Designing a minibinder against L-2-amino-thiazoline-4-carboxylic acid hydrolase

The target is L-2-amino-thiazoline-4-carboxylic acid hydrolase from Eubacteriales.

Target sequence: MVKEYSKDQNEAYNKKETYTYEEVRAMVESCMEDRARYLAFFYKVMPKELFDLYAKKALYAYGEYKANGLGFGKGHEGDPAGLAQFLVDVNGVANTLAVGNKILEKNEEYTTVRMEGKCALVQGWEKMGLSPEEVGYLCDIASYGDFGHANALGLTGTWLCASAHAGCDYCDFKIEKMKEKMIV

Starting binder sequence: GETEEQAKARKKKLKELKKDPKVKELLKKTKVSIDGDSVIIKSKNKFHAESLKSDLKVAGYTKVEVEPDND

Co-folded model of the target and the binder:
Amino acid sequence: MVKEYSKDQNEAYNKKETYTYEEVRAMVESCMEDRARYLAFFYKVMPKELFDLYAKKALYAYGEYKANGLGFGKGHEGDPAGLAQFLVDVNGVANTLAVGNKILEKNEEYTTVRMEGKCALVQGWEKMGLSPEEVGYLCDIASYGDFGHANALGLTGTWLCASAHAGCDYCDFKIEKMKEKMIV
Amino acid sequence: GETEEQAKARKKKLKELKKDPKVKELLKKTKVSIDGDSVIIKSKNKFHAESLKSDLKVAGYTKVEVEPDND
Repeated sequence: MVKEYSKDQNEAYNKKETYTYEEVRAMVESCMEDRARYLAFFYKVMPKELFDLYAKKALYAYGEYKANGLGFGKGHEGDPAGLAQFLVDVNGVANTLAVGNKILEKNEEYTTVRMEGKCALVQGWEKMGLSPEEVGYLCDIASYGDFGHANALGLTGTWLCASAHAGCDYCDFKIEKMKEKMIV
Repeated sequence: GETEEQAKARKKKLKELKKDPKVKELLKKTKVSIDGDSVIIKSKNKFHAESLKSDLKVAGYTKVEVEPDND
């Protein structure tokens, strides 16, 4: 005989009406860390050459979907500063709640976004005990999502530095008008 | 080194890769030098070279280097 967990007990777990900023930020961070672990287990079980090839394809397509399917950054096609503003706006990208994105540099040709906080993806991989080299590699793989997102908007995104790599204190994402789309 | 059987398998996989429209486009946009299982890829777009490198490694090319094309 299966004894059902009481309805009132389940409702009590979900009855909180409001959450503080810090609670929401921590929830966002936790979800991002879990996403990192999801990617890392594909890395752990797949032959490495196949993972390298197909994870890049999958992440790039996911990035394209952010623009084309979810509408992220729509209206900023070909506009480096516009995409940068979308990425720093908490109403545009929830990840900025955890990492504090800001516009570092802006001119006629490009705009650069800096992530000053600890990247939740890197944090997730480090908590799994992955080596610095593996963390840097998975950061590079995950970056294909950023490239696909920018490319779908007629832009090119480049990580000038990522804190997952030695010698980088911050993550700096340069956005410029796309001359040629990546082939992934 | 590489056996005759391994070389045949690698070359067969490359032939199949060349049927992929994306690989065909990458080959048009890059300069590729192949010597045995070694490859040098020159490209003005580093991501084109990196994409092609990933495909070649799956096909069995073990020594793939990427260089800028400064022309």

All structures and binding effects described here are computed, not measured.

1. What happens when the binder changes from F to Y at position 47, in helix 3? Predicted binding stays about the same. Both rings rest against target F147 and M182, and the added hydroxyl finds no partner. Elsewhere, binder K57 reaches target E49, while binder H48 loses touch with target M182 and the K181 backbone. The starting design remains the running best.

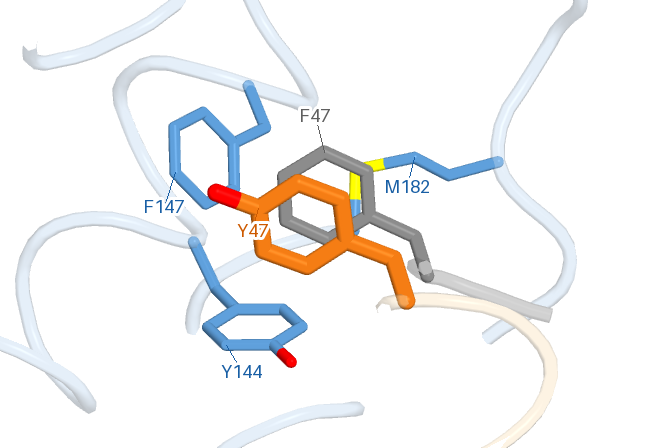
F to Y at position 47 near target Y144, F147 and M182, with the old side chain gray, the new one orange and target residues blue. In every panel, a dashed line is a polar contact in that particular model; some don't hold up in repeat predictions, and the text doesn't count them.

2. How does D to H at position 55, in helix 3, fare? The swap is predicted to improve binding. The aspartate only grazes target L53, whereas the histidine lies against it and hydrogen-bonds to target K57. A ring with polar nitrogens plausibly suits this mix of hydrophobic and charged neighbors. This mutant becomes the running best.

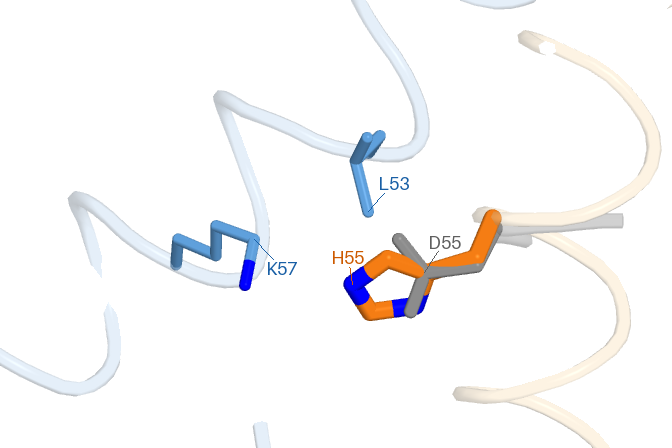
D to H at position 55, with target L53 and K57.

3. What does S to M at position 51, also in helix 3, do? Predicted affinity increases. The serine hydrogen-bonds to the backbone of target I183, while the longer methionine reaches target K56, Y144 and V184. That nonpolar contact seems to outweigh losing the serine's bond, along with those from binder K22 to target V184 and binder H55 to target K57. The swap is carried forward.

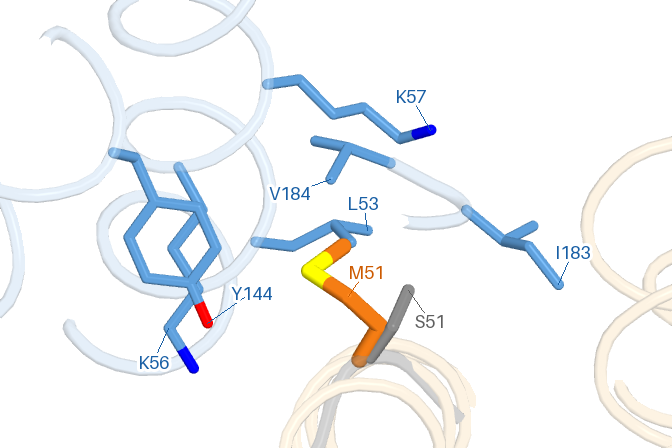
S to M at position 51, with target L53, K56, K57, Y144, I183 and V184.

4. Does K to Q at position 57 of the binder's helix 3 matter? Computed binding is essentially unchanged. Either side chain leans on target E49, so the positive charge appears dispensable despite the acidic neighbor. The running best keeps its lysine.

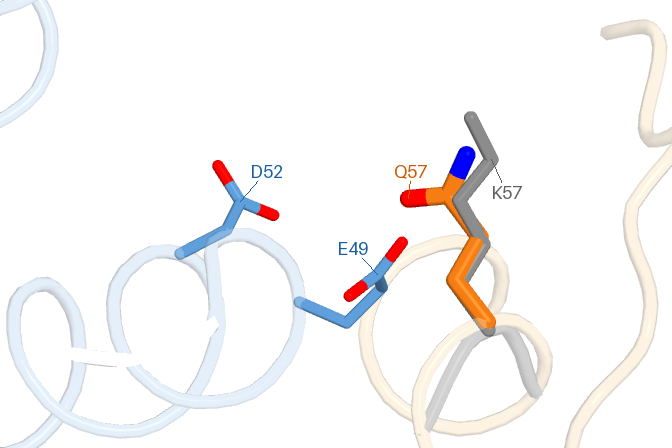
K to Q at binder position 57, with target E49 and D52.

5. What follows from H to L at position 55? The mutant ranks far worse. Histidine sits against target L53, but with leucine the binder cannot be placed reliably, so its contacts are unknown. Hydrophobicity alone is evidently not enough, and a polar group may matter this close to target K57. H55 stays.

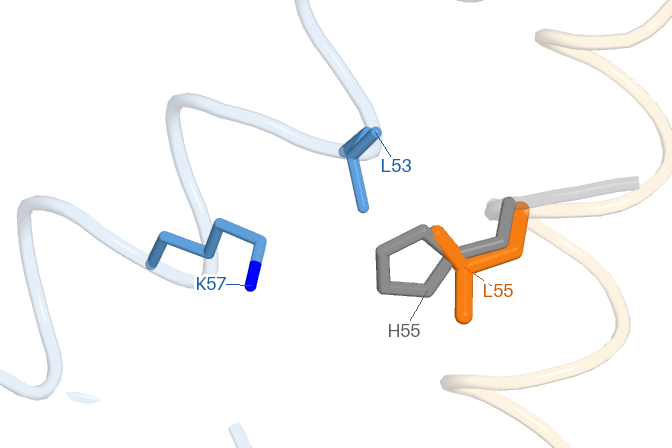
H to L at position 55, overlaid on the earlier design's pose, with target L53 and K57.

6. What is the effect of K to F at position 22, in helix 2? The predicted effect is strongly negative. Lysine and phenylalanine both touch target I183, and the contacts leave the drop unexplained. The running best retains K22.

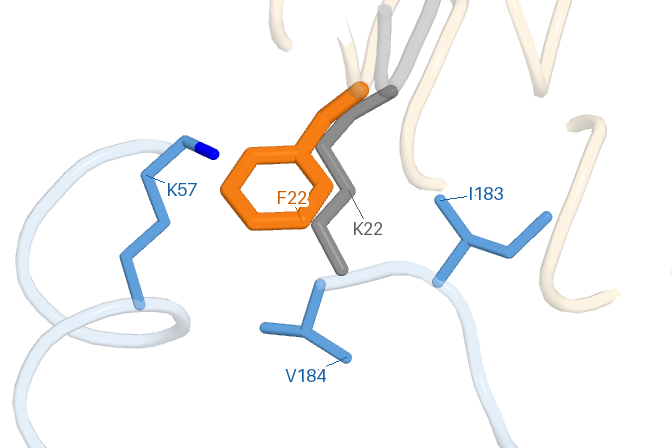
K to F at position 22, with target K57, I183 and V184.

7. How do F to Y at position 47 and A to G at position 49 fare together? Computed binding goes up. Y47 keeps the contacts with target F147 and M182, and neither residue at 49, in helix 3, touches the target consistently. Nearby, binder H48 gains contact with target M182 and a hydrogen bond to the I183 backbone, perhaps through a small adjustment of the helix. Tyrosine alone is neutral in mutant 1, but that background differs and glycine is never tried alone, so neither swap can take the credit. Both enter the running best.

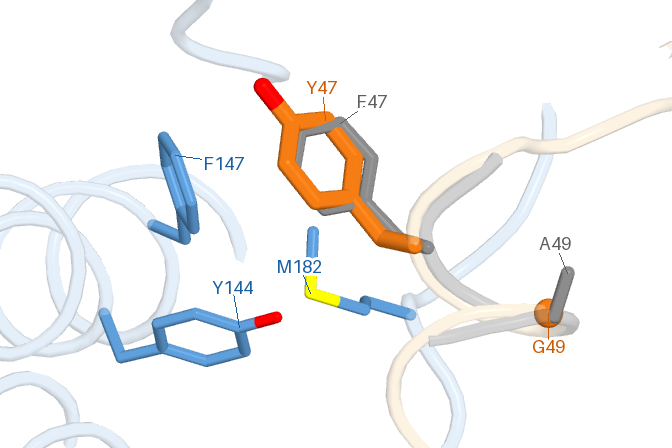
F to Y at position 47 and A to G at position 49, with target Y144, F147 and M182.

8. What about H to A at position 48 with H to Y at position 55, both in helix 3? The pair is predicted to impair binding. H48 touches target E180, M182 and I183 and bonds to the I183 backbone, whereas alanine makes no lasting contact. Y55 still meets target L53 and adds a hydrogen bond to target K57. The loss at 48 is a plausible cause, though the swaps are not separated. Neither is kept.

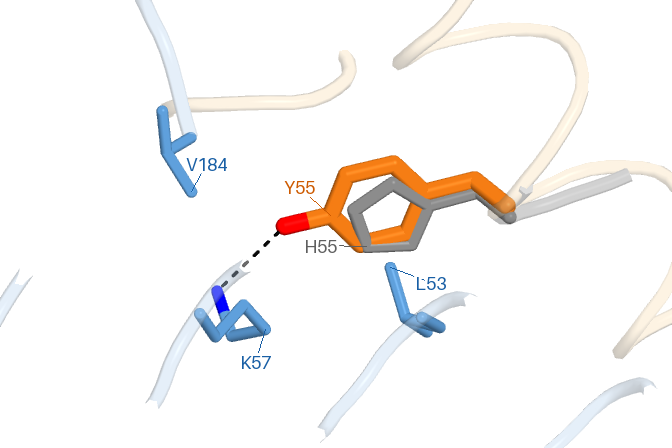
H to Y at position 55, with target L53, K57 and V184.

9. Where does H to N at position 48 leave the design? It ranks about level with the running best. Asparagine gives up target E180 and M182 but preserves both the contact with I183 and the bond to its backbone. Its amide can mimic a histidine ring nitrogen, suggesting that the hold on I183 is what counts. H48 remains.

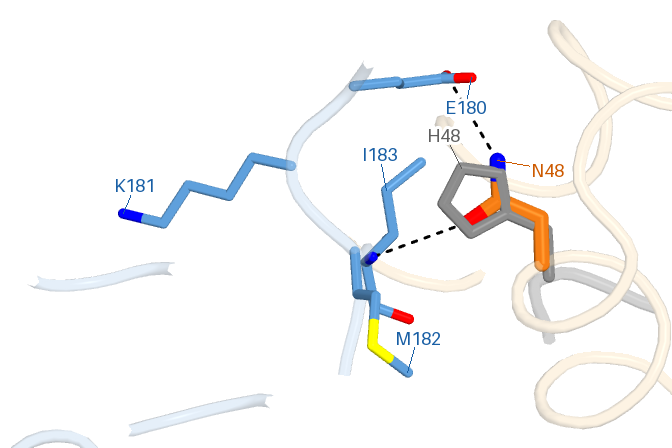
H to N at position 48, with target E180, K181, M182 and I183.

10. What comes of K to Y at position 29, in helix 2? Predicted affinity decreases sharply. The lysine forms a salt bridge with target E180 and lies along I183, while the mutant yields no dependable binding arrangement. Tyrosine cannot supply the positive charge, which may explain the result. K29 stays.

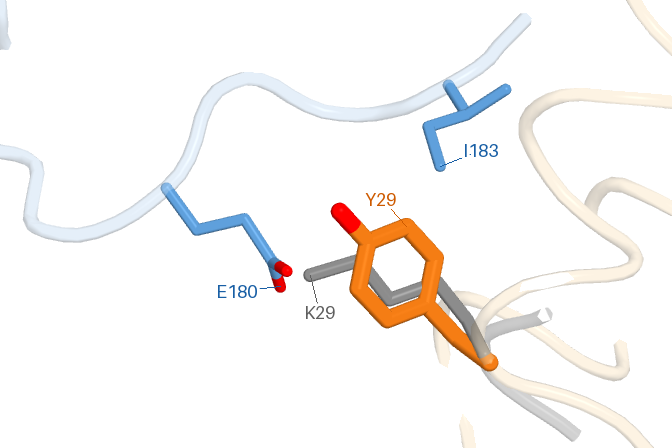
K to Y at position 29, overlaid on the earlier design's pose, with target E180 and I183.

11. How does H to Q at position 48 compare with the running best? It ranks worse. Glutamine hydrogen-bonds to target E180 but loses M182 and all hold on I183. Being one carbon longer than asparagine, it probably puts its amide in the wrong place for the I183 backbone. The swap is dropped.

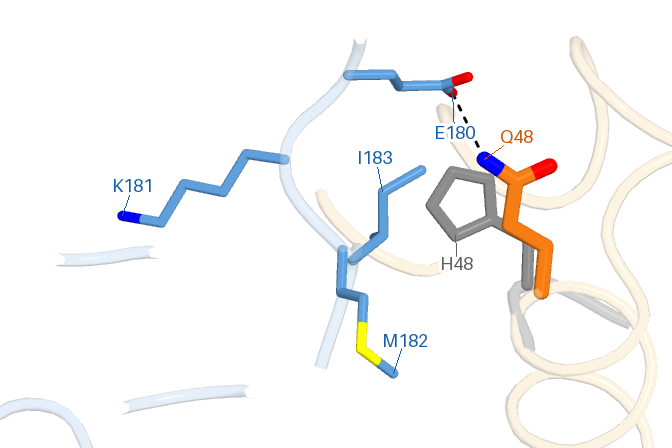
H to Q at position 48, with target E180, K181, M182 and I183.

12. What does L to F at position 26, in helix 2, bring? Computed binding goes down steeply. Both residues contact target I183, although binder K57 now loses target E49. The bulkier ring may fit poorly, but the contacts do not account for so large a change. L26 is retained.

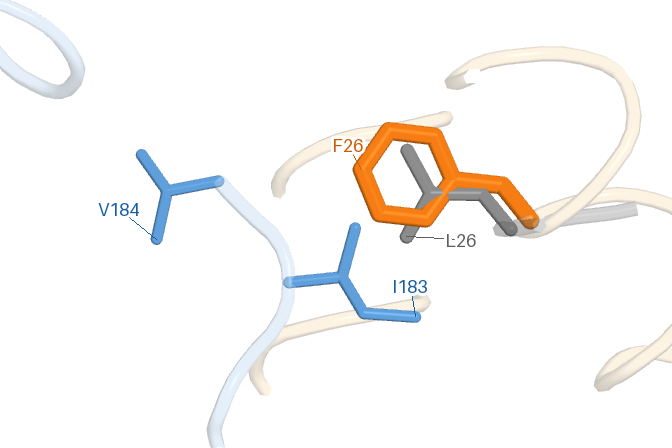
L to F at position 26, with target I183 and V184.

13. What happens with H to R at position 48? The predicted effect is negative and large. Arginine maintains none of the histidine's contacts with target E180, M182 and I183, and the binder shifts position. The side chain is probably too long for this spot, even with an acidic residue nearby. The running best is unchanged.

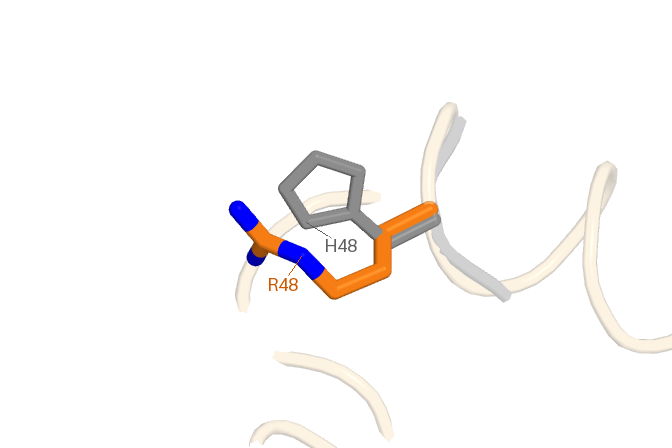
H to R at position 48, with the old binder overlaid on the new pose and no target residue near enough to draw.

14. How do Y to D at position 47 and H to W at position 55 perform together? This mutant ranks much worse. D47 keeps target M182 but loses F147, while W55 still touches target L53. Binder H48 also loses target M182 and its bond to the I183 backbone. A small charged group is a poor stand-in for an aromatic ring, but the bulky tryptophan could also be responsible. Both swaps are discarded.

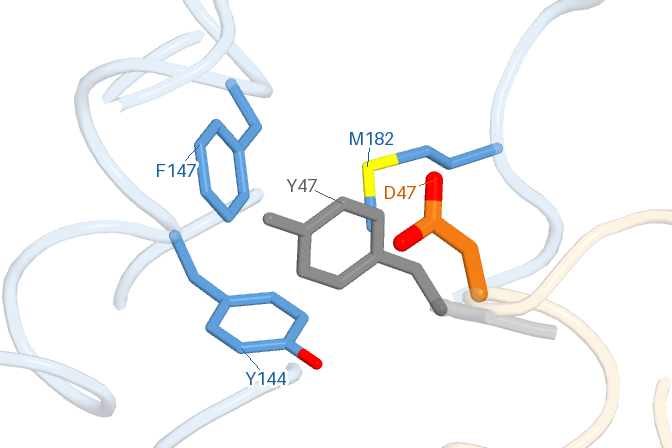
Y to D at position 47, with target Y144, F147 and M182.

15. What is the result of E to L at position 25, in helix 2? It is predicted to impair binding severely. The glutamate rests against target I183, whereas leucine, though more hydrophobic, makes no persistent target contact. Binder K57 also loses target E49. Glutamate's longer reach may help seat this helix, and E25 stays.

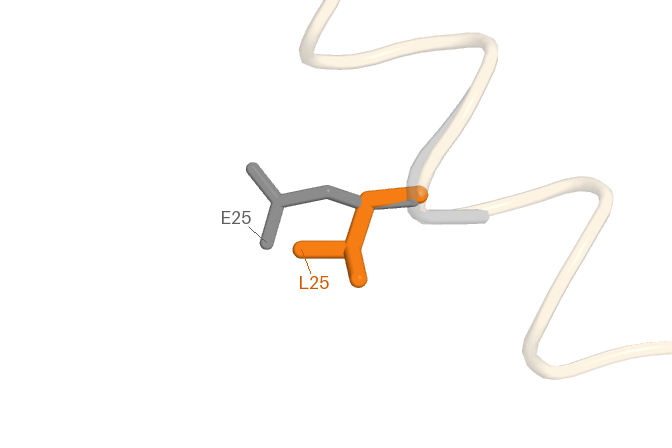
E to L at position 25, with the old binder overlaid on the new pose and no target residue near enough to draw.

16. What about E to D at position 25 with M to L at position 51? Predicted affinity decreases greatly. E25 touches target I183 and M51 spans target K56, Y144 and V184, but the mutant has no trustworthy placement. Both swaps shorten a contacting side chain, and either or both could be responsible. Neither is carried forward.

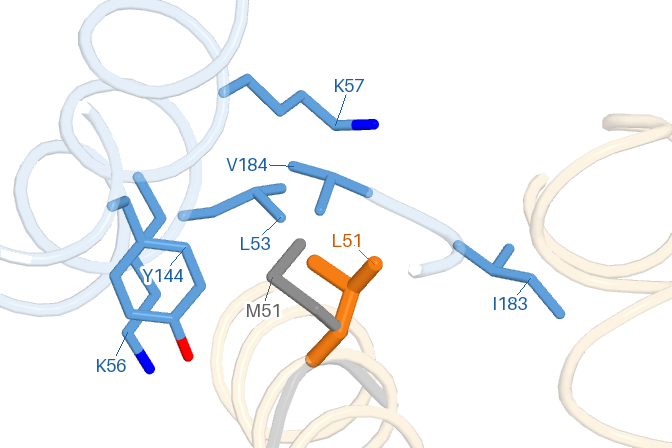
M to L at position 51, overlaid on the earlier design's pose, with target L53, K56, K57, Y144, I183 and V184.

The overall best is mutant 7, which carries Y47, G49, M51 and H55. It ranks far better than the start, and its interface is predicted with confidence.

Final binder sequence: GETEEQAKARKKKLKELKKDPKVKELLKKTKVSIDGDSVIIKSKNKYHGEMLKSHLKVAGYTKVEVEPDND

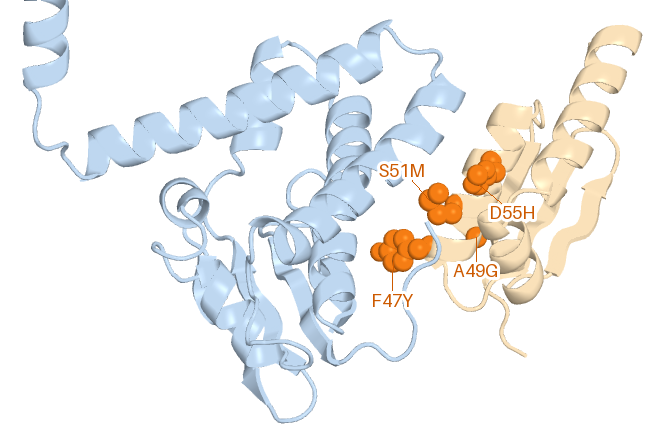
The final complex, with the target pale blue, the binder pale orange and side chains that differ from the start as orange spheres.

The predictions favor a binder that surrounds I183 in the target's terminal loop. Binder E25, L26 and K29 line that residue, with K29 also pairing with target E180. Position 48 suits a compact hydrogen-bonding side chain, H or N, that reaches the I183 backbone.

Along the rest of helix 3, the predictions favor an aromatic ring at 47 against target F147 and M182, methionine at 51 reaching target K56, Y144 and V184, and histidine at 55 against target L53. Binder S54, bonding to target D52 and K56, and V58, touching target E49, L50 and L53, complete the interface but are untested. Binder position 57 accepts K or Q.

The predictions disfavor aromatic swaps at 22, 26 and 29, leucine at 25 or 55, and the longer Q or R at 48. Added hydrophobicity helps computed binding at 51, but it is no general recipe for this target.